Q: What is the target, and where is its site?

A: It is a PBP domain-containing protein from Gammaproteobacteria, possibly just one domain of it. The site spans helices and neighboring loops. All structures and binding effects here are predictions, not experimental measurements.

Q: The target sequence is MVGHADLPAEALAAHSARAIFAMRQRSWPDGQAARVFVLPDDHPVHVEFTKAVLGVFPHQLRLAWDRQIFSGSGQAPQRVNSESEMVERVASTPGAVGYATRGAINARVRIIPVE

The starting design, a 73-residue minibinder, is DDKEEIIEELKFKMKQLFQLQDAIWELIDIIRERAGEDGEELRKLMKILKILYKIEYEMVQEVQELKRELRAQ

This is the structural model for those sequences.
Amino acid sequence: MVGHADLPAEALAAHSARAIFAMRQRSWPDGQAARVFVLPDDHPVHVEFTKAVLGVFPHQLRLAWDRQIFSGSGQAPQRVNSESEMVERVASTPGAVGYATRGAINARVRIIPVE
Amino acid sequence: DDKEEIIEELKFKMKQLFQLQDAIWELIDIIRERAGEDGEELRKLMKILKILYKIEYEMVQEVQELKRELRAQ
Repeated sequence: MVGHADLPAEALAAHSARAIFAMRQRSWPDGQAARVFVLPDDHPVHVEFTKAVLGVFPHQLRLAWDRQIFSGSGQAPQRVNSESEMVERVASTPGAVGYATRGAINARVRIIPVE
Repeated sequence: DDKEEIIEELKFKMKQLFQLQDAIWELIDIIRERAGEDGEELRKLMKILKILYKIEYEMVQEVQELKRELRAQ
């Protein structure tokens, strides 16, 4: 998991990361708005992240977003089309969180372990 | 009329699907907390989760069918 440099580097519990990426938790503990970026549902990095890190399948995460939209007051995460765009958007957006493979990560973003 | 009935059925199915998702996510958390414990109980919980995933998939298909009917109105 990668985050904007203003976020703490401390590890997150998997259920906390899942709540954030499902748009169920819309703020960090300090009250800062969480800005979630995702790759397309069928992107291999998205599939691996949702399964290995969040512990759910991509369609389950999509259903959680559909739930937020169905309520009329929620929204899906912002979509990026590549790992390069992911890293750029996370680096430039306060409170942002996303994911990328090690080869795409650079010093502009913070690595946040998920346990 | 017919459109309104389809909308009400869709709302009902969506509520059921959200309740199922809540149960699935709670079970996932229980399984993760017990990782490395008694293999038989953990294995039974994973079997239950697999059954719930199958039910979830079927309910998603039903919701998609209702959405198609609504668009045809």

Trial 1 makes the binder swaps F18D/Q21K/Y53H. What do the old residues touch?

A: That is unknown, since the starting design has no reliable placement on the target. The variant underperforms it in silico. It too lacks a settled position, so contacts offer no explanation.

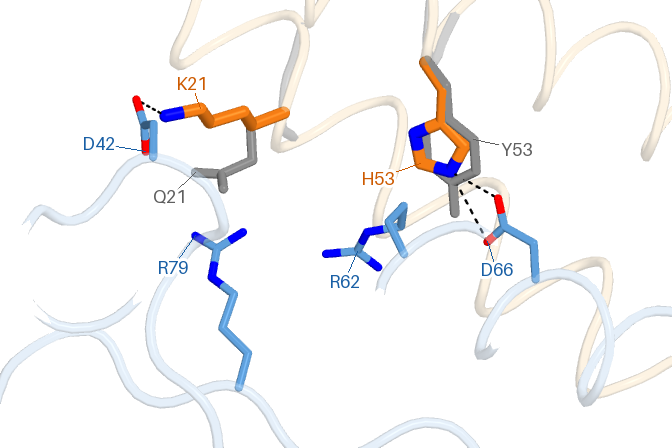
Q21K and Y53H near target D42, R62, D66 and R79, with the old binder laid onto the new pose, old side chains gray, new ones orange and target residues blue. Dashes in these pictures mark polar contacts in a single prediction; some don't hold up in repeat predictions, and the text doesn't count them.

Q: Trial 2 is R32E, in the first helix. How does it fare?

A: R32 has no dependable contacts to compare. The swap outperforms the start in silico and becomes the running best. The binder now docks convincingly, with E32 forming a salt bridge to target R18. Reversing the charge probably turns repulsion into attraction.

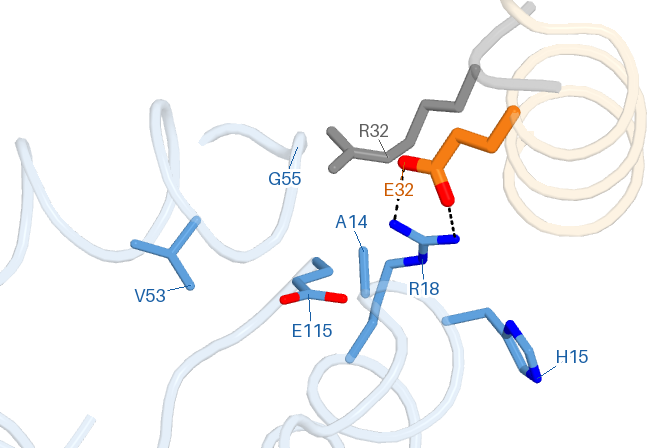
R32E with target A14, H15, R18 and G55.

Q: What about trial 3, F18A/W25Y/E56D?

A: Binder F18 rests against target L63, R67 and F70, with a backbone hydrogen bond to R67. W25 meets target R18, A22, R24, V56 and A64, while E56, in the second helix, hydrogen-bonds to target H59 and Q60. In silico, the variant underperforms the running best by a wide margin. Docking becomes uncertain, perhaps because all three side chains shrink, though none can be singled out.

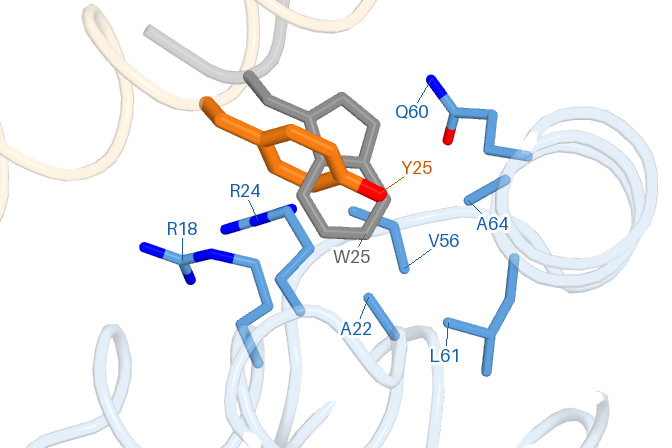
W25Y with target R18, A22, R24, V56 and A64.

Q: Trial 4 brings Q21L/W25F/I28V. What happens?

A: Binder Q21 hydrogen-bonds to the backbone of target Q60 and lies against L63 and A64. W25 sits as before, and I28 grazes target R18, G55 and V56. This set outperforms the running best in silico and is carried forward.

L21 nestles against target Q60, L63 and A64, F25 meets R18, R24, V56 and Q60, and V28 brushes R18 and G55. Binder F18 gains target D66 but loses L63 and its hydrogen bond to R67. Nonpolar contact may make up for the lost hydrogen bonds, but the credit belongs to the set.

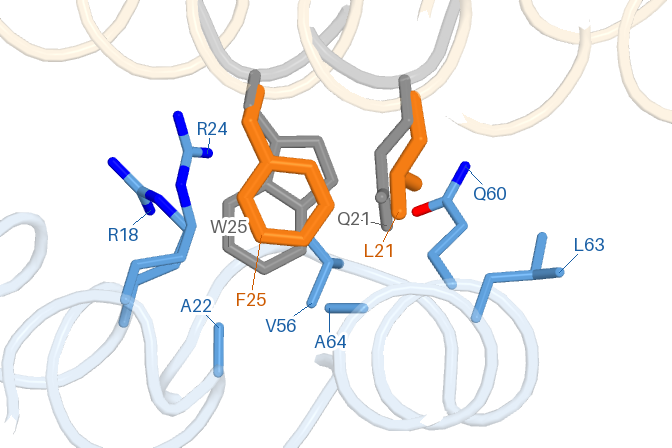
W25F and Q21L with target R18, R24, V56, Q60, L63 and A64.

Q: And trial 5, L21Y/F25T/D29E/E56Y?

A: Binder L21, F25 and E56 all touch target Q60, and D29 forms a salt bridge with target R18. The variant badly underperforms the running best in silico. No clear binding arrangement remains. The tyrosines may crowd the interface, while threonine cannot cover what a phenyl ring does.

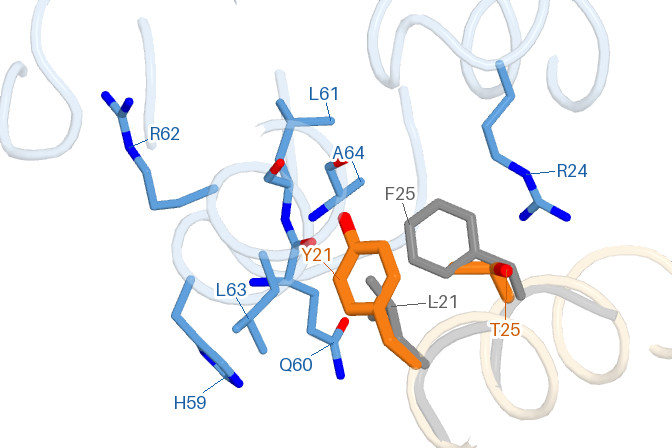
L21Y and F25T, overlaid on the earlier pose, with target R24, Q60, L63 and A64.

Q: Trial 6 is F18I/D22N/E32F. What do those positions do?

A: Binder F18 contacts target D66, R67 and F70, while D22 and E32 pair with target R67 and R18, respectively. Against the running best, the variant underperforms heavily in silico. Its placement is unreliable, plausibly because it gives up acids that face arginines, along with an aromatic ring.

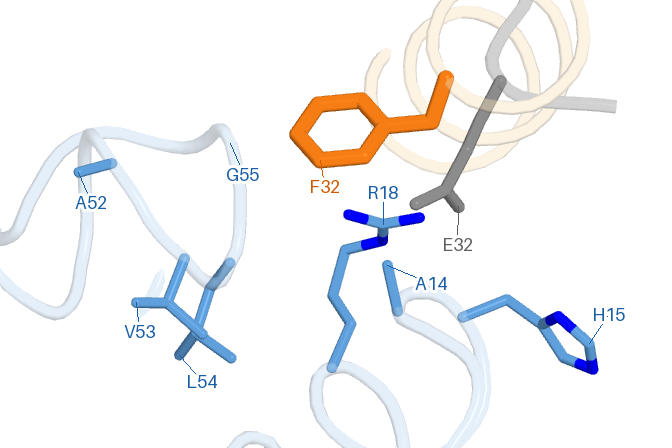
E32F with target A14, H15, R18 and G55.

Q: How does trial 7, L17F/L21F/D29E, compare?

A: Both binder leucines touch target L63, and D29 pairs with target R18. The result underperforms the running best severely in silico. It finds no definite position. The rings may be too bulky, or the longer acid poorly placed.

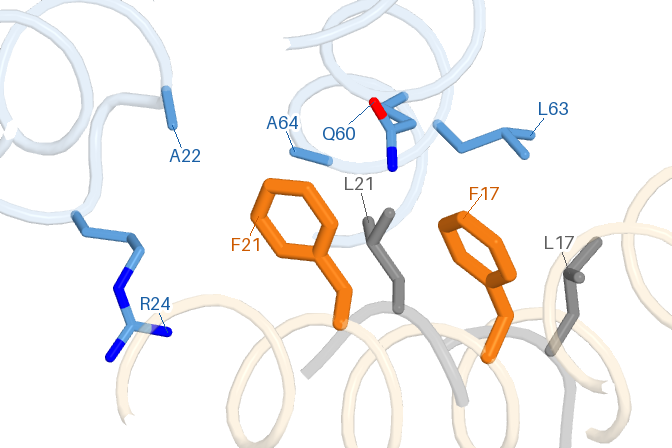
L21F and L17F with target Q60, L63 and A64.

Q: What does trial 8, E56T, do?

A: Binder E56 hydrogen-bonds to target H59 and Q60. With this swap alone, the design greatly underperforms the running best in silico. The docking is no longer trustworthy. Threonine is shorter and uncharged, so it probably cannot replace those bonds.

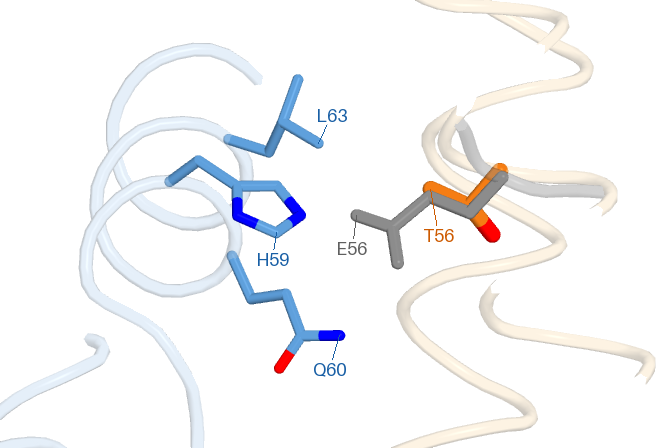
E56T, overlaid on the earlier pose, with target H59, Q60 and L63.

Q: And D2T, in trial 9?

A: Binder D2 has no lasting contact with the target. The variant roughly matches the running best in silico and is not kept. T2 also stays clear, which likely explains the tie.

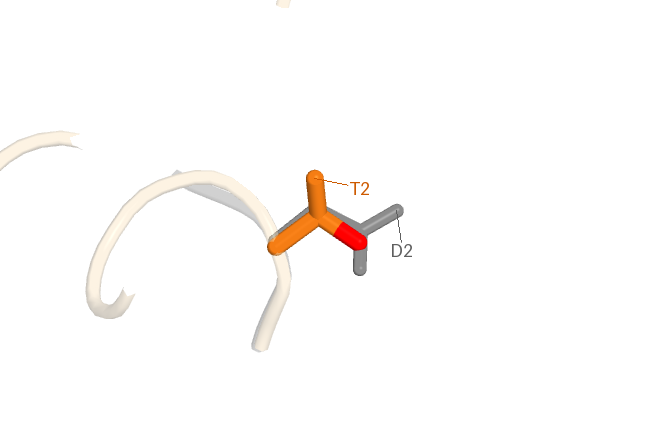
D2T, with no target residue close enough to draw.

Q: Trial 10 combines L17P/L21V/F25Y. How does it do?

A: Binder L17 and L21 lean on target L63, and F25 lies against target R18, R24, V56 and Q60. In silico, it underperforms the running best by far. No firm placement emerges. Proline may disrupt the helix, though the shorter valine or the added hydroxyl could also contribute.

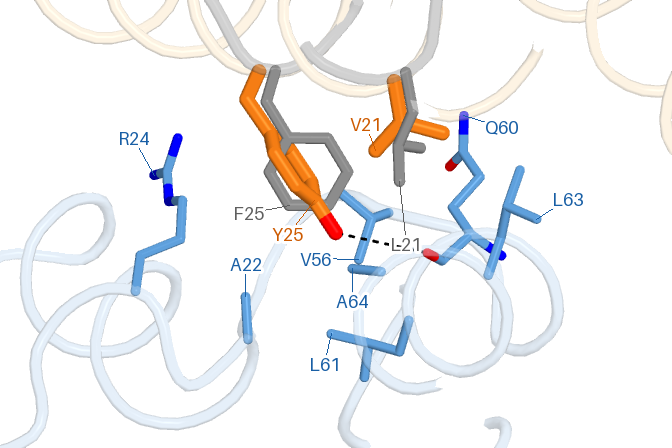
F25Y and L21V with target R24, V56, Q60, L63 and A64.

Q: What about trial 11, L17K/L21M/E32L?

A: The binder leucines cover target L63, and E32 pairs with target R18. The trio sharply underperforms the running best in silico. Its position on the target is unresolved. Removing a salt bridge and putting a charge beside a nonpolar patch are both plausible costs.

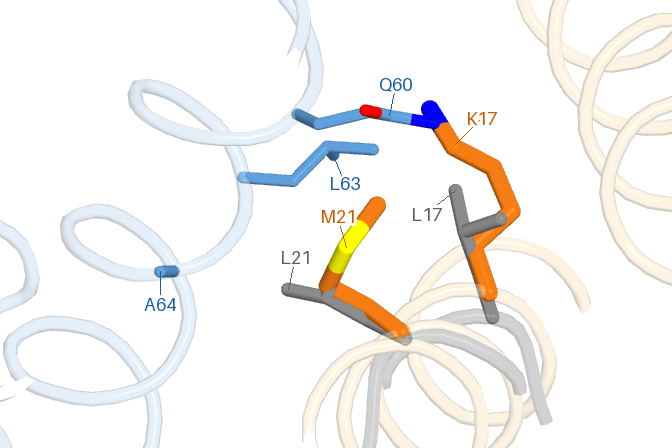
L21M and L17K with target Q60, L63 and A64.

Q: Trial 12 is K11D/M14K/E58V. What is the result?

A: Binder K11 and M14 touch target F70, while E58 has no regular partner on the target. The variant outperforms the running best in silico and takes its place. D11 and K14 still touch F70 and V58 remains out of contact, so the contacts do not explain the gain.

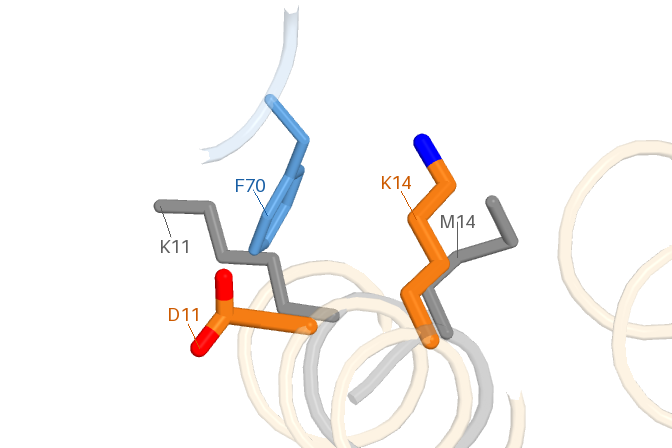
M14K and K11D with target F70.

Q: And trial 13, K3R/K15R/E32D/V60I?

A: Binder K3 is off the interface, K15 touches target F70, E32 pairs with target R18, and V60 only skims target L63. Together the swaps outperform the running best in silico, and all are kept. R3 stays away, R15 retains F70, D32 keeps the salt bridge, and I60 sits properly against L63. Binder F25 also firms up its contact with target R24. Isoleucine's extra carbon may help, but it is not tested alone.

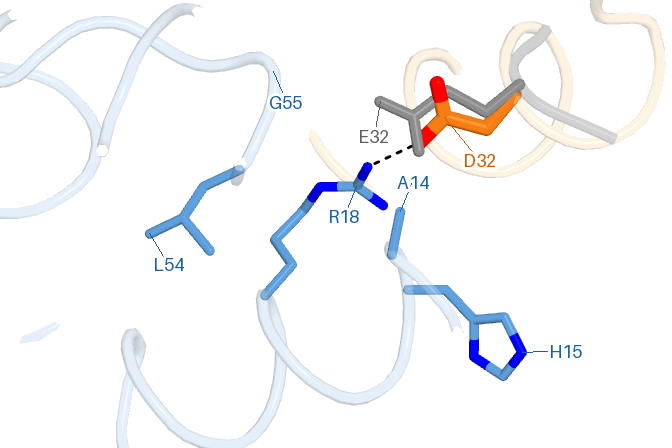
E32D with target A14, H15, R18 and G55.

Q: Trial 14 makes R15L/I24Y/F25L/I60A. What follows?

A: Binder R15 touches target F70, I24 grazes Q60, F25 spans R18, R24, V56 and Q60, and I60 meets L63. This variant underperforms the running best in silico, and the gap is large.

L15 keeps target F70 and Y24 reaches Q60, but L25 retains only R24 and A60 loses contact. Binder K14 leaves target F70, while F18 gains L63 and Y53 gains H59 and Q60. Those gains apparently fail to offset the smaller side chains at binder positions 25 and 60.

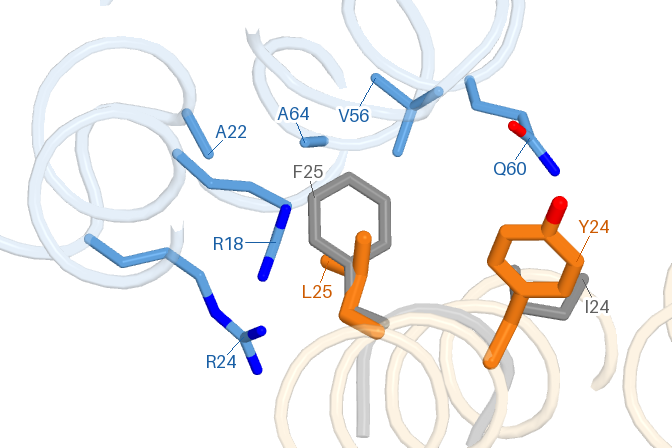
F25L and I24Y with target R18, R24, V56 and Q60.

Q: How about trial 15, Q19R?

A: Binder Q19 makes no consistent target contact. In silico the variant is about level with the running best, which stays. R19 finds no partner either, so its charge probably matters little.

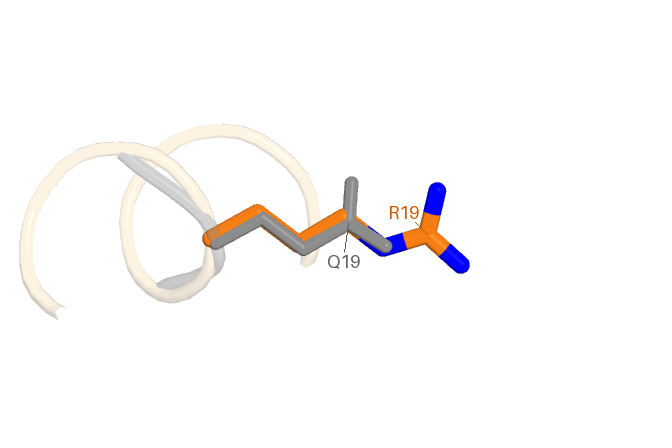
Q19R, with no target residue near enough to show.

Q: Trial 16 is I60H. What changes?

A: Binder I60 rests on target L63. The swap makes the design underperform the running best drastically in silico. H60 touches target H59 instead. Binder D11 and K14 lose target F70 and F25 loses Q60, while F18 gains L63, F25 gains A22 and D29 gains H15. A polar ring seems to suit L63 poorly and to shift the whole binder.

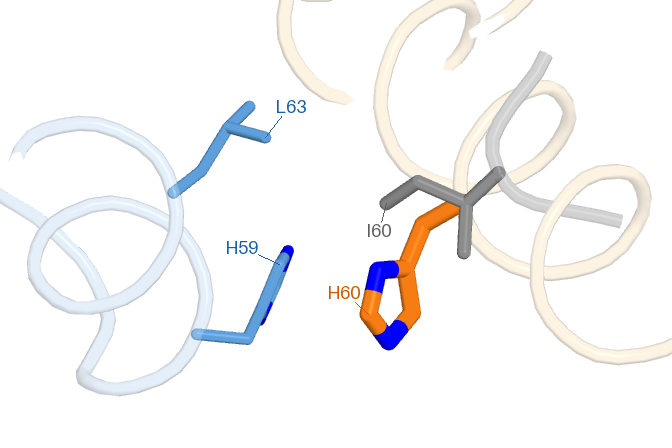
I60H with target H59 and L63.

Q: And trial 17, K14R/L21F/I24L/E56Q?

A: Binder K14 touches target F70, L21 meets Q60, L63 and A64, I24 brushes Q60, and E56 hydrogen-bonds to H59 and Q60. Here the variant vastly underperforms the running best in silico. It has no dependable docking. Extra bulk at position 21 or the lost charge at 56 could be responsible.

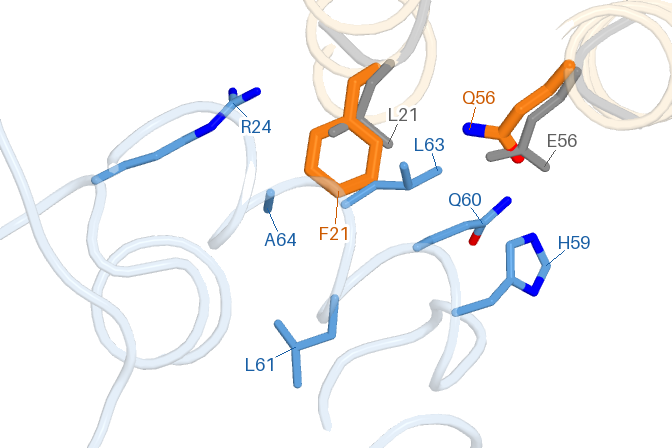
L21F and E56Q, overlaid on the earlier pose, with target H59, Q60, L63 and A64.

Q: Which design is best overall?

A: The trial 13 design, which far outperforms the start in silico and has a confidently predicted interface. It carries K3R/K11D/M14K/K15R/Q21L/W25F/I28V/R32D/E58V/V60I.

Its sequence is DDREEIIEELDFKKRQLFQLLDAIFELVDIIDERAGEDGEELRKLMKILKILYKIEYVMIQEVQELKRELRAQ

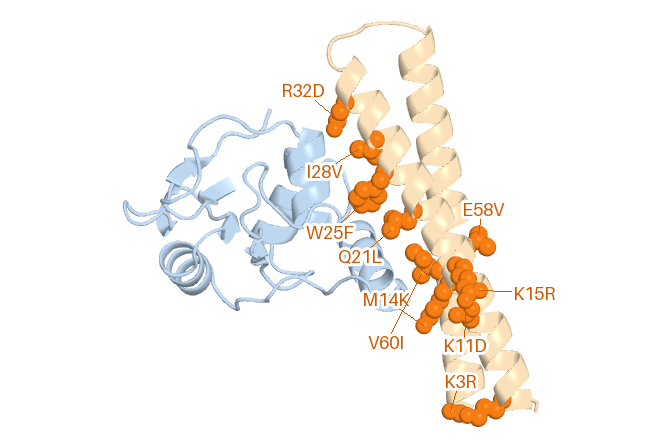
The final complex, with the target pale blue, the binder pale orange and side chains that differ from the start as orange spheres.

Q: What does this target want from a binder?

A: The predictions favor acids facing its arginines: binder D29 and an aspartate or glutamate at 32 for target R18, and D22 for target R24 and R67. They also favor binder E56, hydrogen-bonded to target H59 and Q60.

Around target L63, they favor aliphatic side chains, namely binder L17, L21 and I60. Binder F25 covers the patch by target V56, F18 lies against target D66, R67 and F70, and Y53 meets target F57. Charged binder residues at 11, 14 and 15 are tolerated around F70.

The clearest things to avoid, each tested alone, are arginine at binder position 32, threonine at 56 and histidine at 60. Aromatic rings at 21, smaller side chains at 18, nonaromatic ones at 25 and replacements for L17 also look unfavorable, though they appear only alongside other swaps.